Editing a nanobody against a peptidase S8 pro-domain

The target is a peptidase S8 pro-domain domain-containing protein from Bursaphelenchus, possibly just one domain of it. The binding site spans several strands and the loops beside them.

Target sequence: MADQVTLKLKEADDNKAKEVAELYGFEVKGESFMESHYFLHYSNPSLTVEQKQTQLEQLNSDPFVHWAKSTSPKSV

The binder is a 117-residue nanobody, starting as: QVQLVESGGGLVQAGDSLRLSCAASGRTSSLLAMGWFRQAPGKERERVASIILGLGITDYADSVKGRFTISRDNAKRTLYLQMNTLKPEDTAVYYCAAIDDDGRIYWGQGTQVTVSS

Here is the predicted structure of the unmutated complex.
Amino acid sequence: MADQVTLKLKEADDNKAKEVAELYGFEVKGESFMESHYFLHYSNPSLTVEQKQTQLEQLNSDPFVHWAKSTSPKSV
Amino acid sequence: QVQLVESGGGLVQAGDSLRLSCAASGRTSSLLAMGWFRQAPGKERERVASIILGLGITDYADSVKGRFTISRDNAKRTLYLQMNTLKPEDTAVYYCAAIDDDGRIYWGQGTQVTVSS
């Protein structure tokens, strides 16, 4: 399971993105590149695949979250 | 560590089309997203179009929806912006940008697009 997650909030809010990420065990990486989208890492890199999946599911249940999905770095 | 070079800008008339290209080189295997931004004289830089590379999800500014299309050619490591039905309001310097998996943002030098009435 990748260590990268893309978060889309229901509204653009950089502070809310940081608050929500931290609440569910993630860190926001960098500034917002796309409106309402944020790139996150798991705060604990030693999580098992099952633990990573659980944290992602919990993040997706948050009322401010539109969706969150695992992402992998890619070439253009 | 990533170099972005835009091309394809120019002077055109309202209603014309242009295609911008952004050639990426260097360490391009660790990118999360790429996009096009623009800045007109006296205005703040604004997002125009972007794509999340691993998901294929695109996003467009309201002012360009239906007229502009972002796309890419993986083999050429090139990002495109097809701009149709150009308006004088689209006049700006257009920048290619990319964000890597460490959150670092890379910018190209920009290419001028001027749309005359």

Numbering runs sequentially along each chain, without an antibody scheme. Edits always name binder residues, and target residues are marked as such. Every structure and outcome here is computed, and none has been confirmed by experiment.

At the start, CDR1 lies along target F39, P73 and K74, CDR2 reaches target M34 and W67, and CDR3 joins the framework around target F33. Each variant is made from the running best and compared with it.

1. Q: With I52H/G54Y introduced, what happens to predicted binding? A: It increases greatly, and this becomes the running best. In CDR2, I52 touches only target M34, while histidine also reaches target T6, F39 and T71, hydrogen-bonding to T6. Tyrosine lies against target S72, P73 and K74, where glycine offered little. Both plausibly fill unused space.

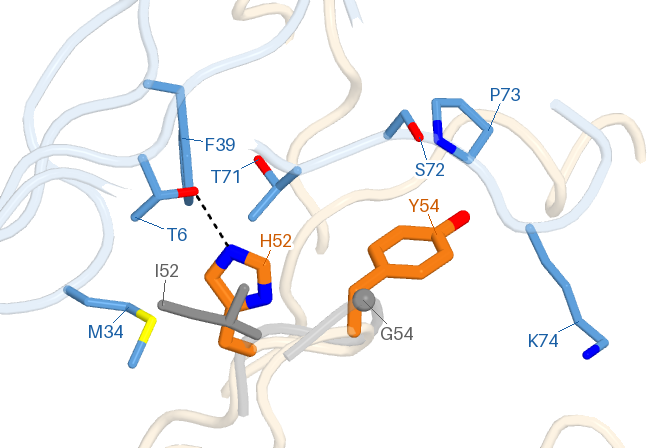
I52H/G54Y near target T6, M34, F39 and T71 to K74, with old side chains gray, new ones orange and target residues blue. The close-ups each come from a single predicted structure, whose polar contacts are dashed; some don't hold up in repeat predictions, and the text doesn't count them.

2. Q: For predicted binding, is H52L/Y54D an upgrade or a downgrade? A: An upgrade, and both edits carry forward. Leucine gives up the hydrogen bond but keeps target T6, M34 and F39, a largely nonpolar patch. Aspartate forms a salt bridge with target K74 and a hydrogen bond to the target S72 backbone, probably a closer chemical match than tyrosine.

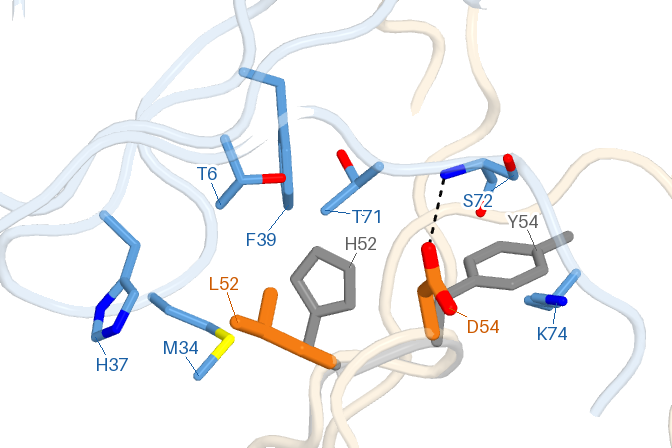
H52L/Y54D beside target T6, M34, F39, S72 and K74.

3. Q: Assume L55D/I99W were introduced. Is binding predicted to drop? A: Yes, sharply. Position 55 trades contact with target W67 and T71 for a salt bridge to target K69. In CDR3, tryptophan meets target F33 and F39 as isoleucine did, but framework F37 loses target F33. Lost nonpolar contact or crowding could be responsible.

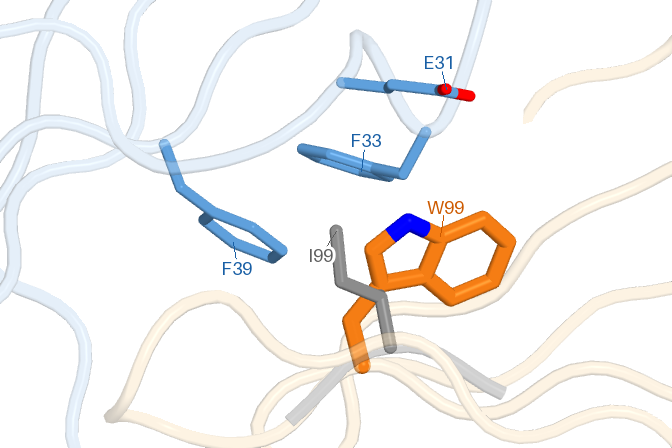
I99W with target E31, F33 and F39.

4. Q: What does L32I/A33G/D54N do to predicted binding? A: It falls steeply, and the complex cannot be modelled reliably, so the new contacts are unknown. In CDR1, glycine removes the methyl group that met target F33 and F39, while asparagine lacks the charge that paired with target K74. Either might matter, as might the reshaped residue 32.

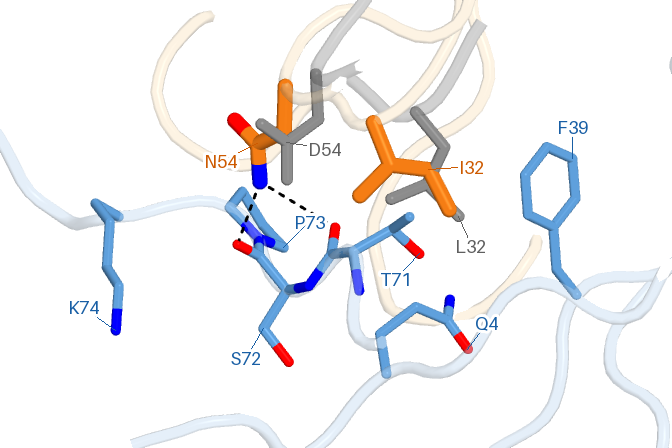
D54N and L32I near target Q4, F39, P73 and K74.

5. Q: Is D54V/T58I/I99V a predicted upgrade or downgrade? A: A large downgrade. Valine 54 still rests against target T71 to K74 but can make neither of aspartate's polar bonds, a plausible cost. Valine 99 retains both target phenylalanines, and I58 in CDR2 only grazes target M34.

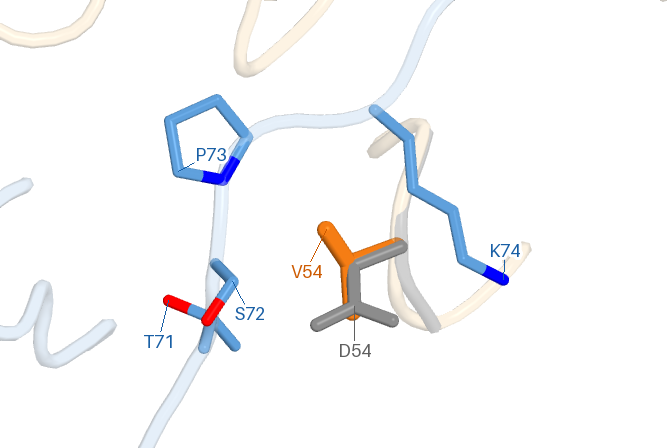
D54V beside target T71, S72, P73 and K74.

6. Q: Given I51L/L52P/I57F, is binding expected to drop? A: Yes, by a lot. Proline keeps target M34 but loses target T6 and F39, and may distort CDR2. Phenylalanine 57 leaves target W67 for M34 and H37, while L51 makes no lasting contact.

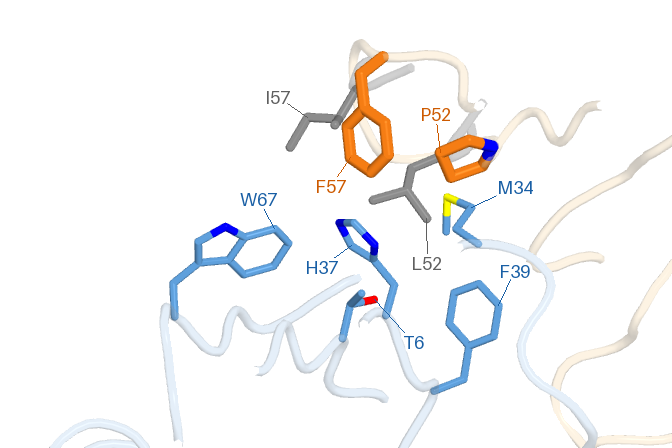
L52P and I57F with target T6, M34, H37, F39 and W67.

7. Q: Introduce D54E/L55I, and what happens to modelled binding? A: It decreases greatly. Glutamate keeps the charge and the bond to the target S72 backbone, yet loses the salt bridge to target K74, perhaps because it is too long. Isoleucine holds target T71 but loses W67 and K69. Even conservative swaps can remove contacts.

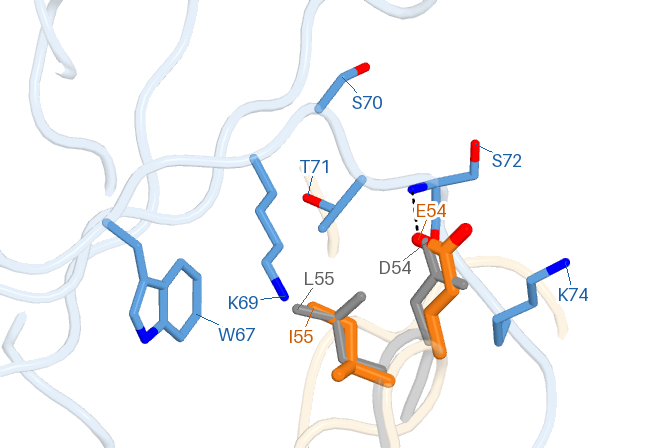
D54E/L55I near target W67, K69, T71, S72 and K74.

8. Q: Upgrade or downgrade: what is predicted for S29L/D54T? A: A downgrade. Leucine in CDR1 gains contact with target S75. Threonine makes a backbone hydrogen bond with target K74, but the salt bridge and the bond to target S72 disappear, which may outweigh those gains.

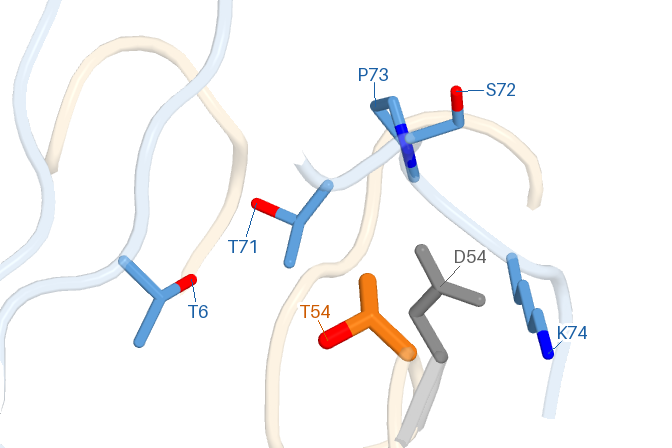
D54T beside target T71, S72 and K74.

9. Q: Assume T28R/D59L/D101A. Is binding predicted to drop? A: No, it is predicted to rise, and all three edits join the running best. In CDR2, D59 sat near the like charge of target E35; leucine removes that likely repulsion and touches target M34 and E35. R28 settles against target V76, which neighboring S29 now binds backbone to backbone. In CDR3, A101 loses target P73 but keeps the backbone bond with target H41. No edit can be credited alone.

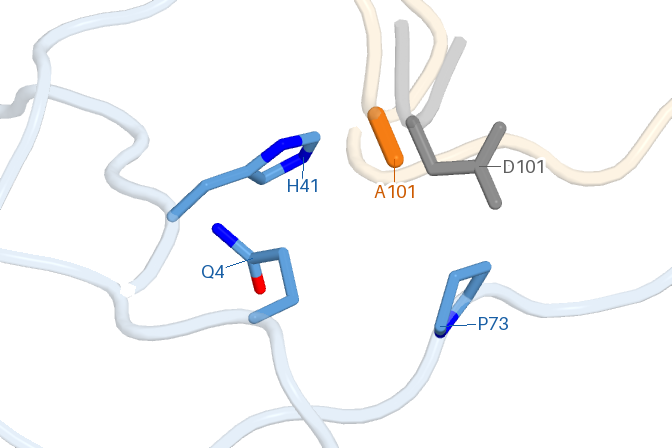
D101A with target Q4, H41 and P73.

10. Q: What happens to computed binding with L31I/L32Y? A: It decreases sharply. Isoleucine preserves the contacts with target K74 and V76. Tyrosine adds a hydrogen bond to target Q4 and reaches target S72, but neighboring A33 loses target F39. The ring may crowd CDR1, though the contacts hardly explain so large a fall.

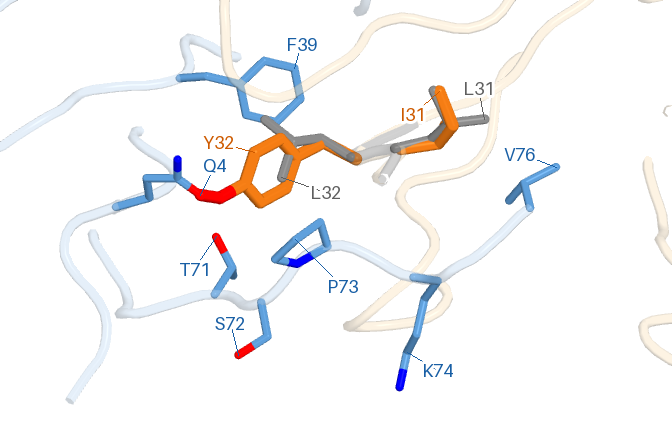
L32Y and L31I near target Q4, F39, P73, K74 and V76.

11. Q: Is G35V/D54E expected to be an upgrade or a downgrade? A: A large downgrade. Glutamate again misses the salt bridge with target K74. Valine, at the end of CDR1, only brushes target F33, as glycine did, but A33 and F37 both lose that ring, suggesting the added bulk disturbs its seat.

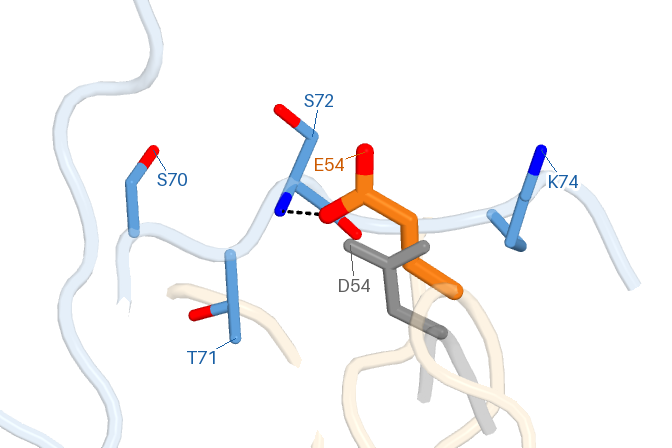
D54E beside target T71, S72 and K74.

12. Q: With S29G/L53V, is binding predicted to drop? A: Yes. Glycine keeps the backbone bond with target V76, and valine in CDR2 still touches target K74. The contacts leave this result unexplained, though glycine could loosen the loop.

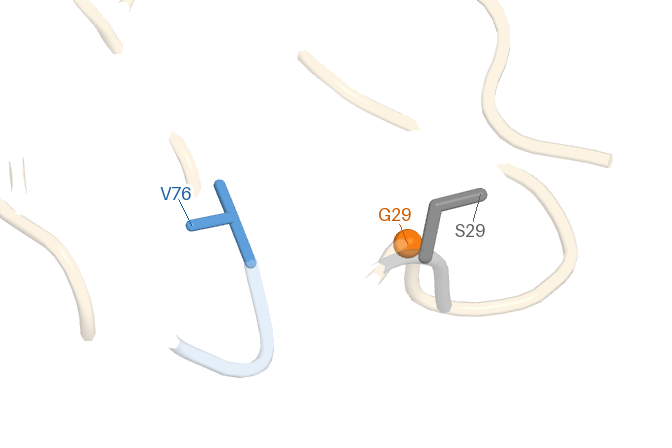
S29G next to target V76.

13. Q: How does predicted binding respond to L52W/D102N? A: It decreases greatly. Tryptophan keeps leucine's partners and adds target H37, but A33 loses target F39 and D54 loses target T71, hinting that it is too bulky. Position 102 in CDR3 stays at the fringe of target K29 and H41.

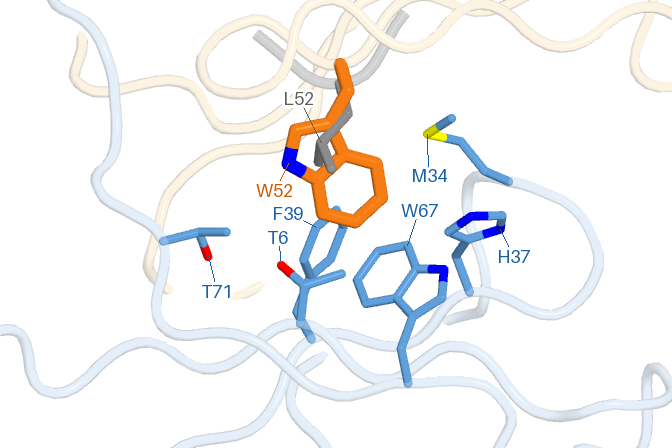
L52W among target T6, M34, H37 and F39.

14. Q: For modelled binding, is S29L/L31D an upgrade or a downgrade? A: A downgrade. Leucine 29 loses the backbone bond with target V76, although R28 picks one up. Aspartate keeps position 31's contacts but places a charge beside that nonpolar valine, which may suit it poorly.

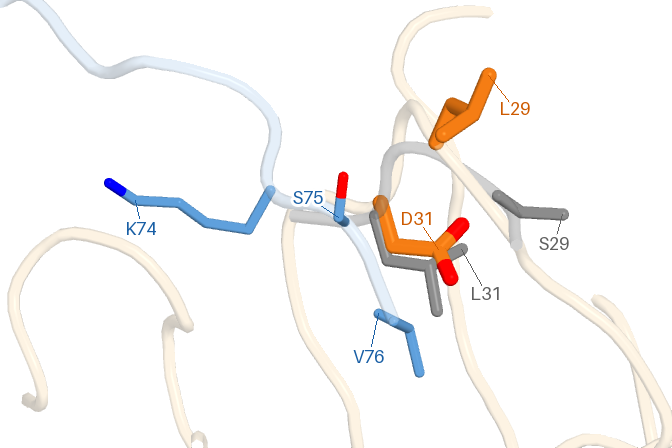
L31D and S29L with target K74, S75 and V76.

15. Q: Assume L55E/A97M/I99M. Is binding expected to drop? A: Yes, steeply. Glutamate abandons target W67 and T71. In CDR3, M99 keeps target F33 and F39, but M97 only skims target F33, and A33 and F37 lose it. Two nonpolar patches seem to suffer at once.

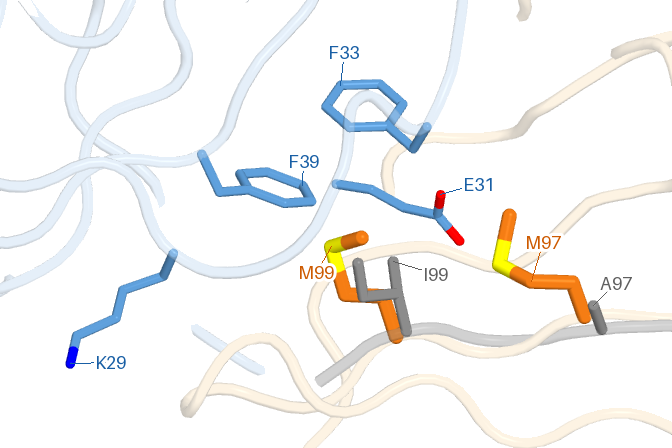
I99M and A97M near target F33 and F39.

16. Q: What happens to predicted binding with L32I/A101K? A: It stays about level, so the running best stands. Isoleucine retains target Q4, F39 and P73, suggesting that L32I was not the main problem in variant 4. Lysine adds target P73 and a backbone bond with target Q4, without evident benefit.

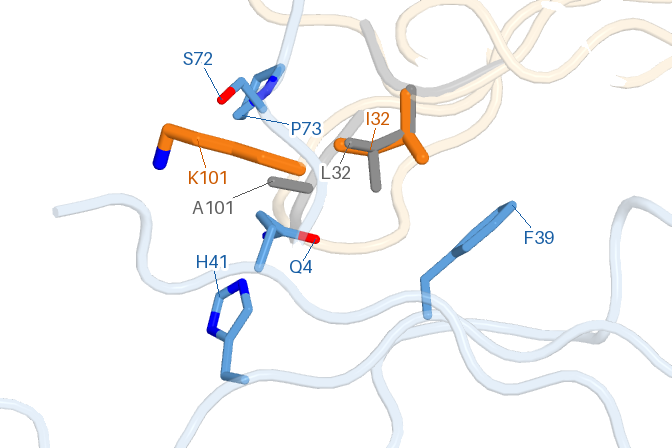
L32I/A101K beside target Q4, F39, H41 and P73.

17. Q: Does R28Q/G103R come out as a predicted upgrade or downgrade? A: A downgrade. Glutamine keeps target V76 and hydrogen-bonds to target S75. Arginine in CDR3 gains target G30 and F39 and hydrogen-bonds to target K29 and H41. However, A101 loses its bond with target H41 and A33 loses target F39, so the new contacts may displace better ones.

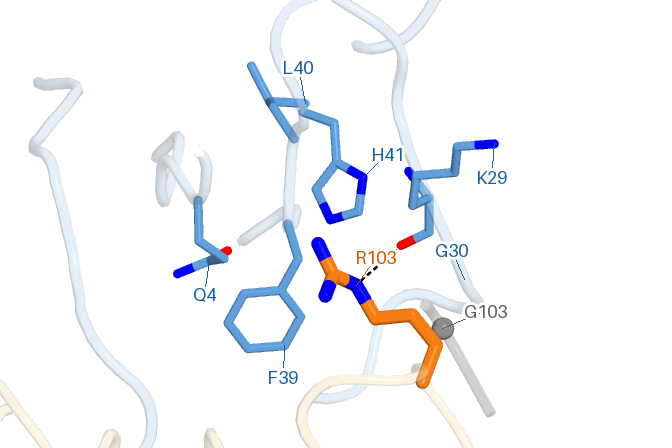
G103R with target K29, G30, F39 and H41.

18. Q: Given M34L/S50R, is binding predicted to drop? A: Yes, greatly. Binder position 34 in CDR1 remains marginal to the interface. In CDR2, arginine adds target F33 to serine's contact with target M34, while L52 loses target T6 and L59 loses target E35. A large charged side chain probably fits this nonpolar patch badly.

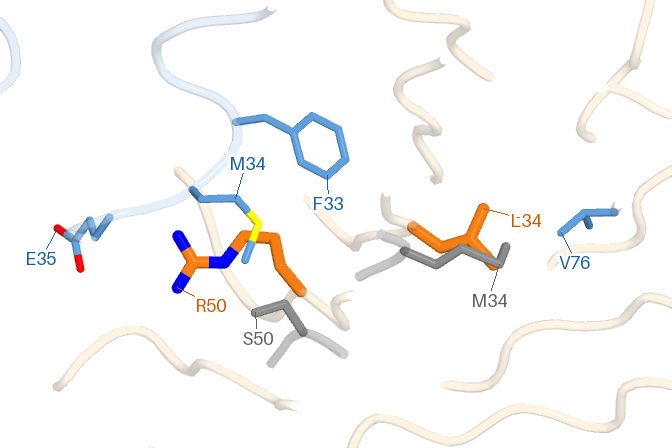
S50R and M34L near target F33, M34, E35 and V76.

The overall best is variant 9, which differs from the start by T28R/I52L/G54D/D59L/D101A. It has a confidently modelled interface and is predicted to bind far better than the starting nanobody.

Final sequence: QVQLVESGGGLVQAGDSLRLSCAASGRRSSLLAMGWFRQAPGKERERVASILLDLGITLYADSVKGRFTISRDNAKRTLYLQMNTLKPEDTAVYYCAAIDADGRIYWGQGTQVTVSS

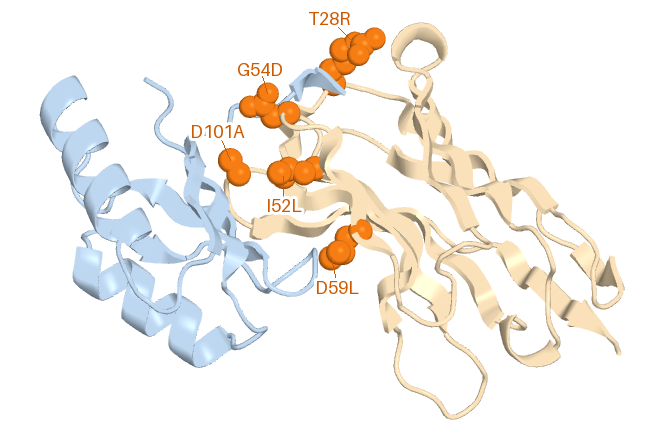
The final complex, with the target pale blue, the binder pale orange and side chains that differ from the start as orange spheres.

So what does this target want? Since edits always came in groups, preferences at single positions are inferences. The predictions favor a snug nonpolar setting for target F33 and F39, supplied by binder A33 and I99, with F37, A97 and I105 around the first ring and L32 against the second. They favor leucine at 52 for target T6, M34 and F39, leucine at 55 and isoleucine at 57 for target W67, and nonpolar L59 over an acid beside target E35.

Among polar contacts, they favor aspartate at 54, which reaches both target K74 and the target S72 backbone; every variant replacing it fares worse. Backbone bonds from binder 29, 31 and 101 to target V76, K74 and H41 secure the edges.

The predictions argue against acids at 55, proline or tryptophan at 52, and extra bulk at 32, 35, 50, 97, 99 or 103. On this surface, they favor preserving a close fit over adding contacts that dislodge their neighbors.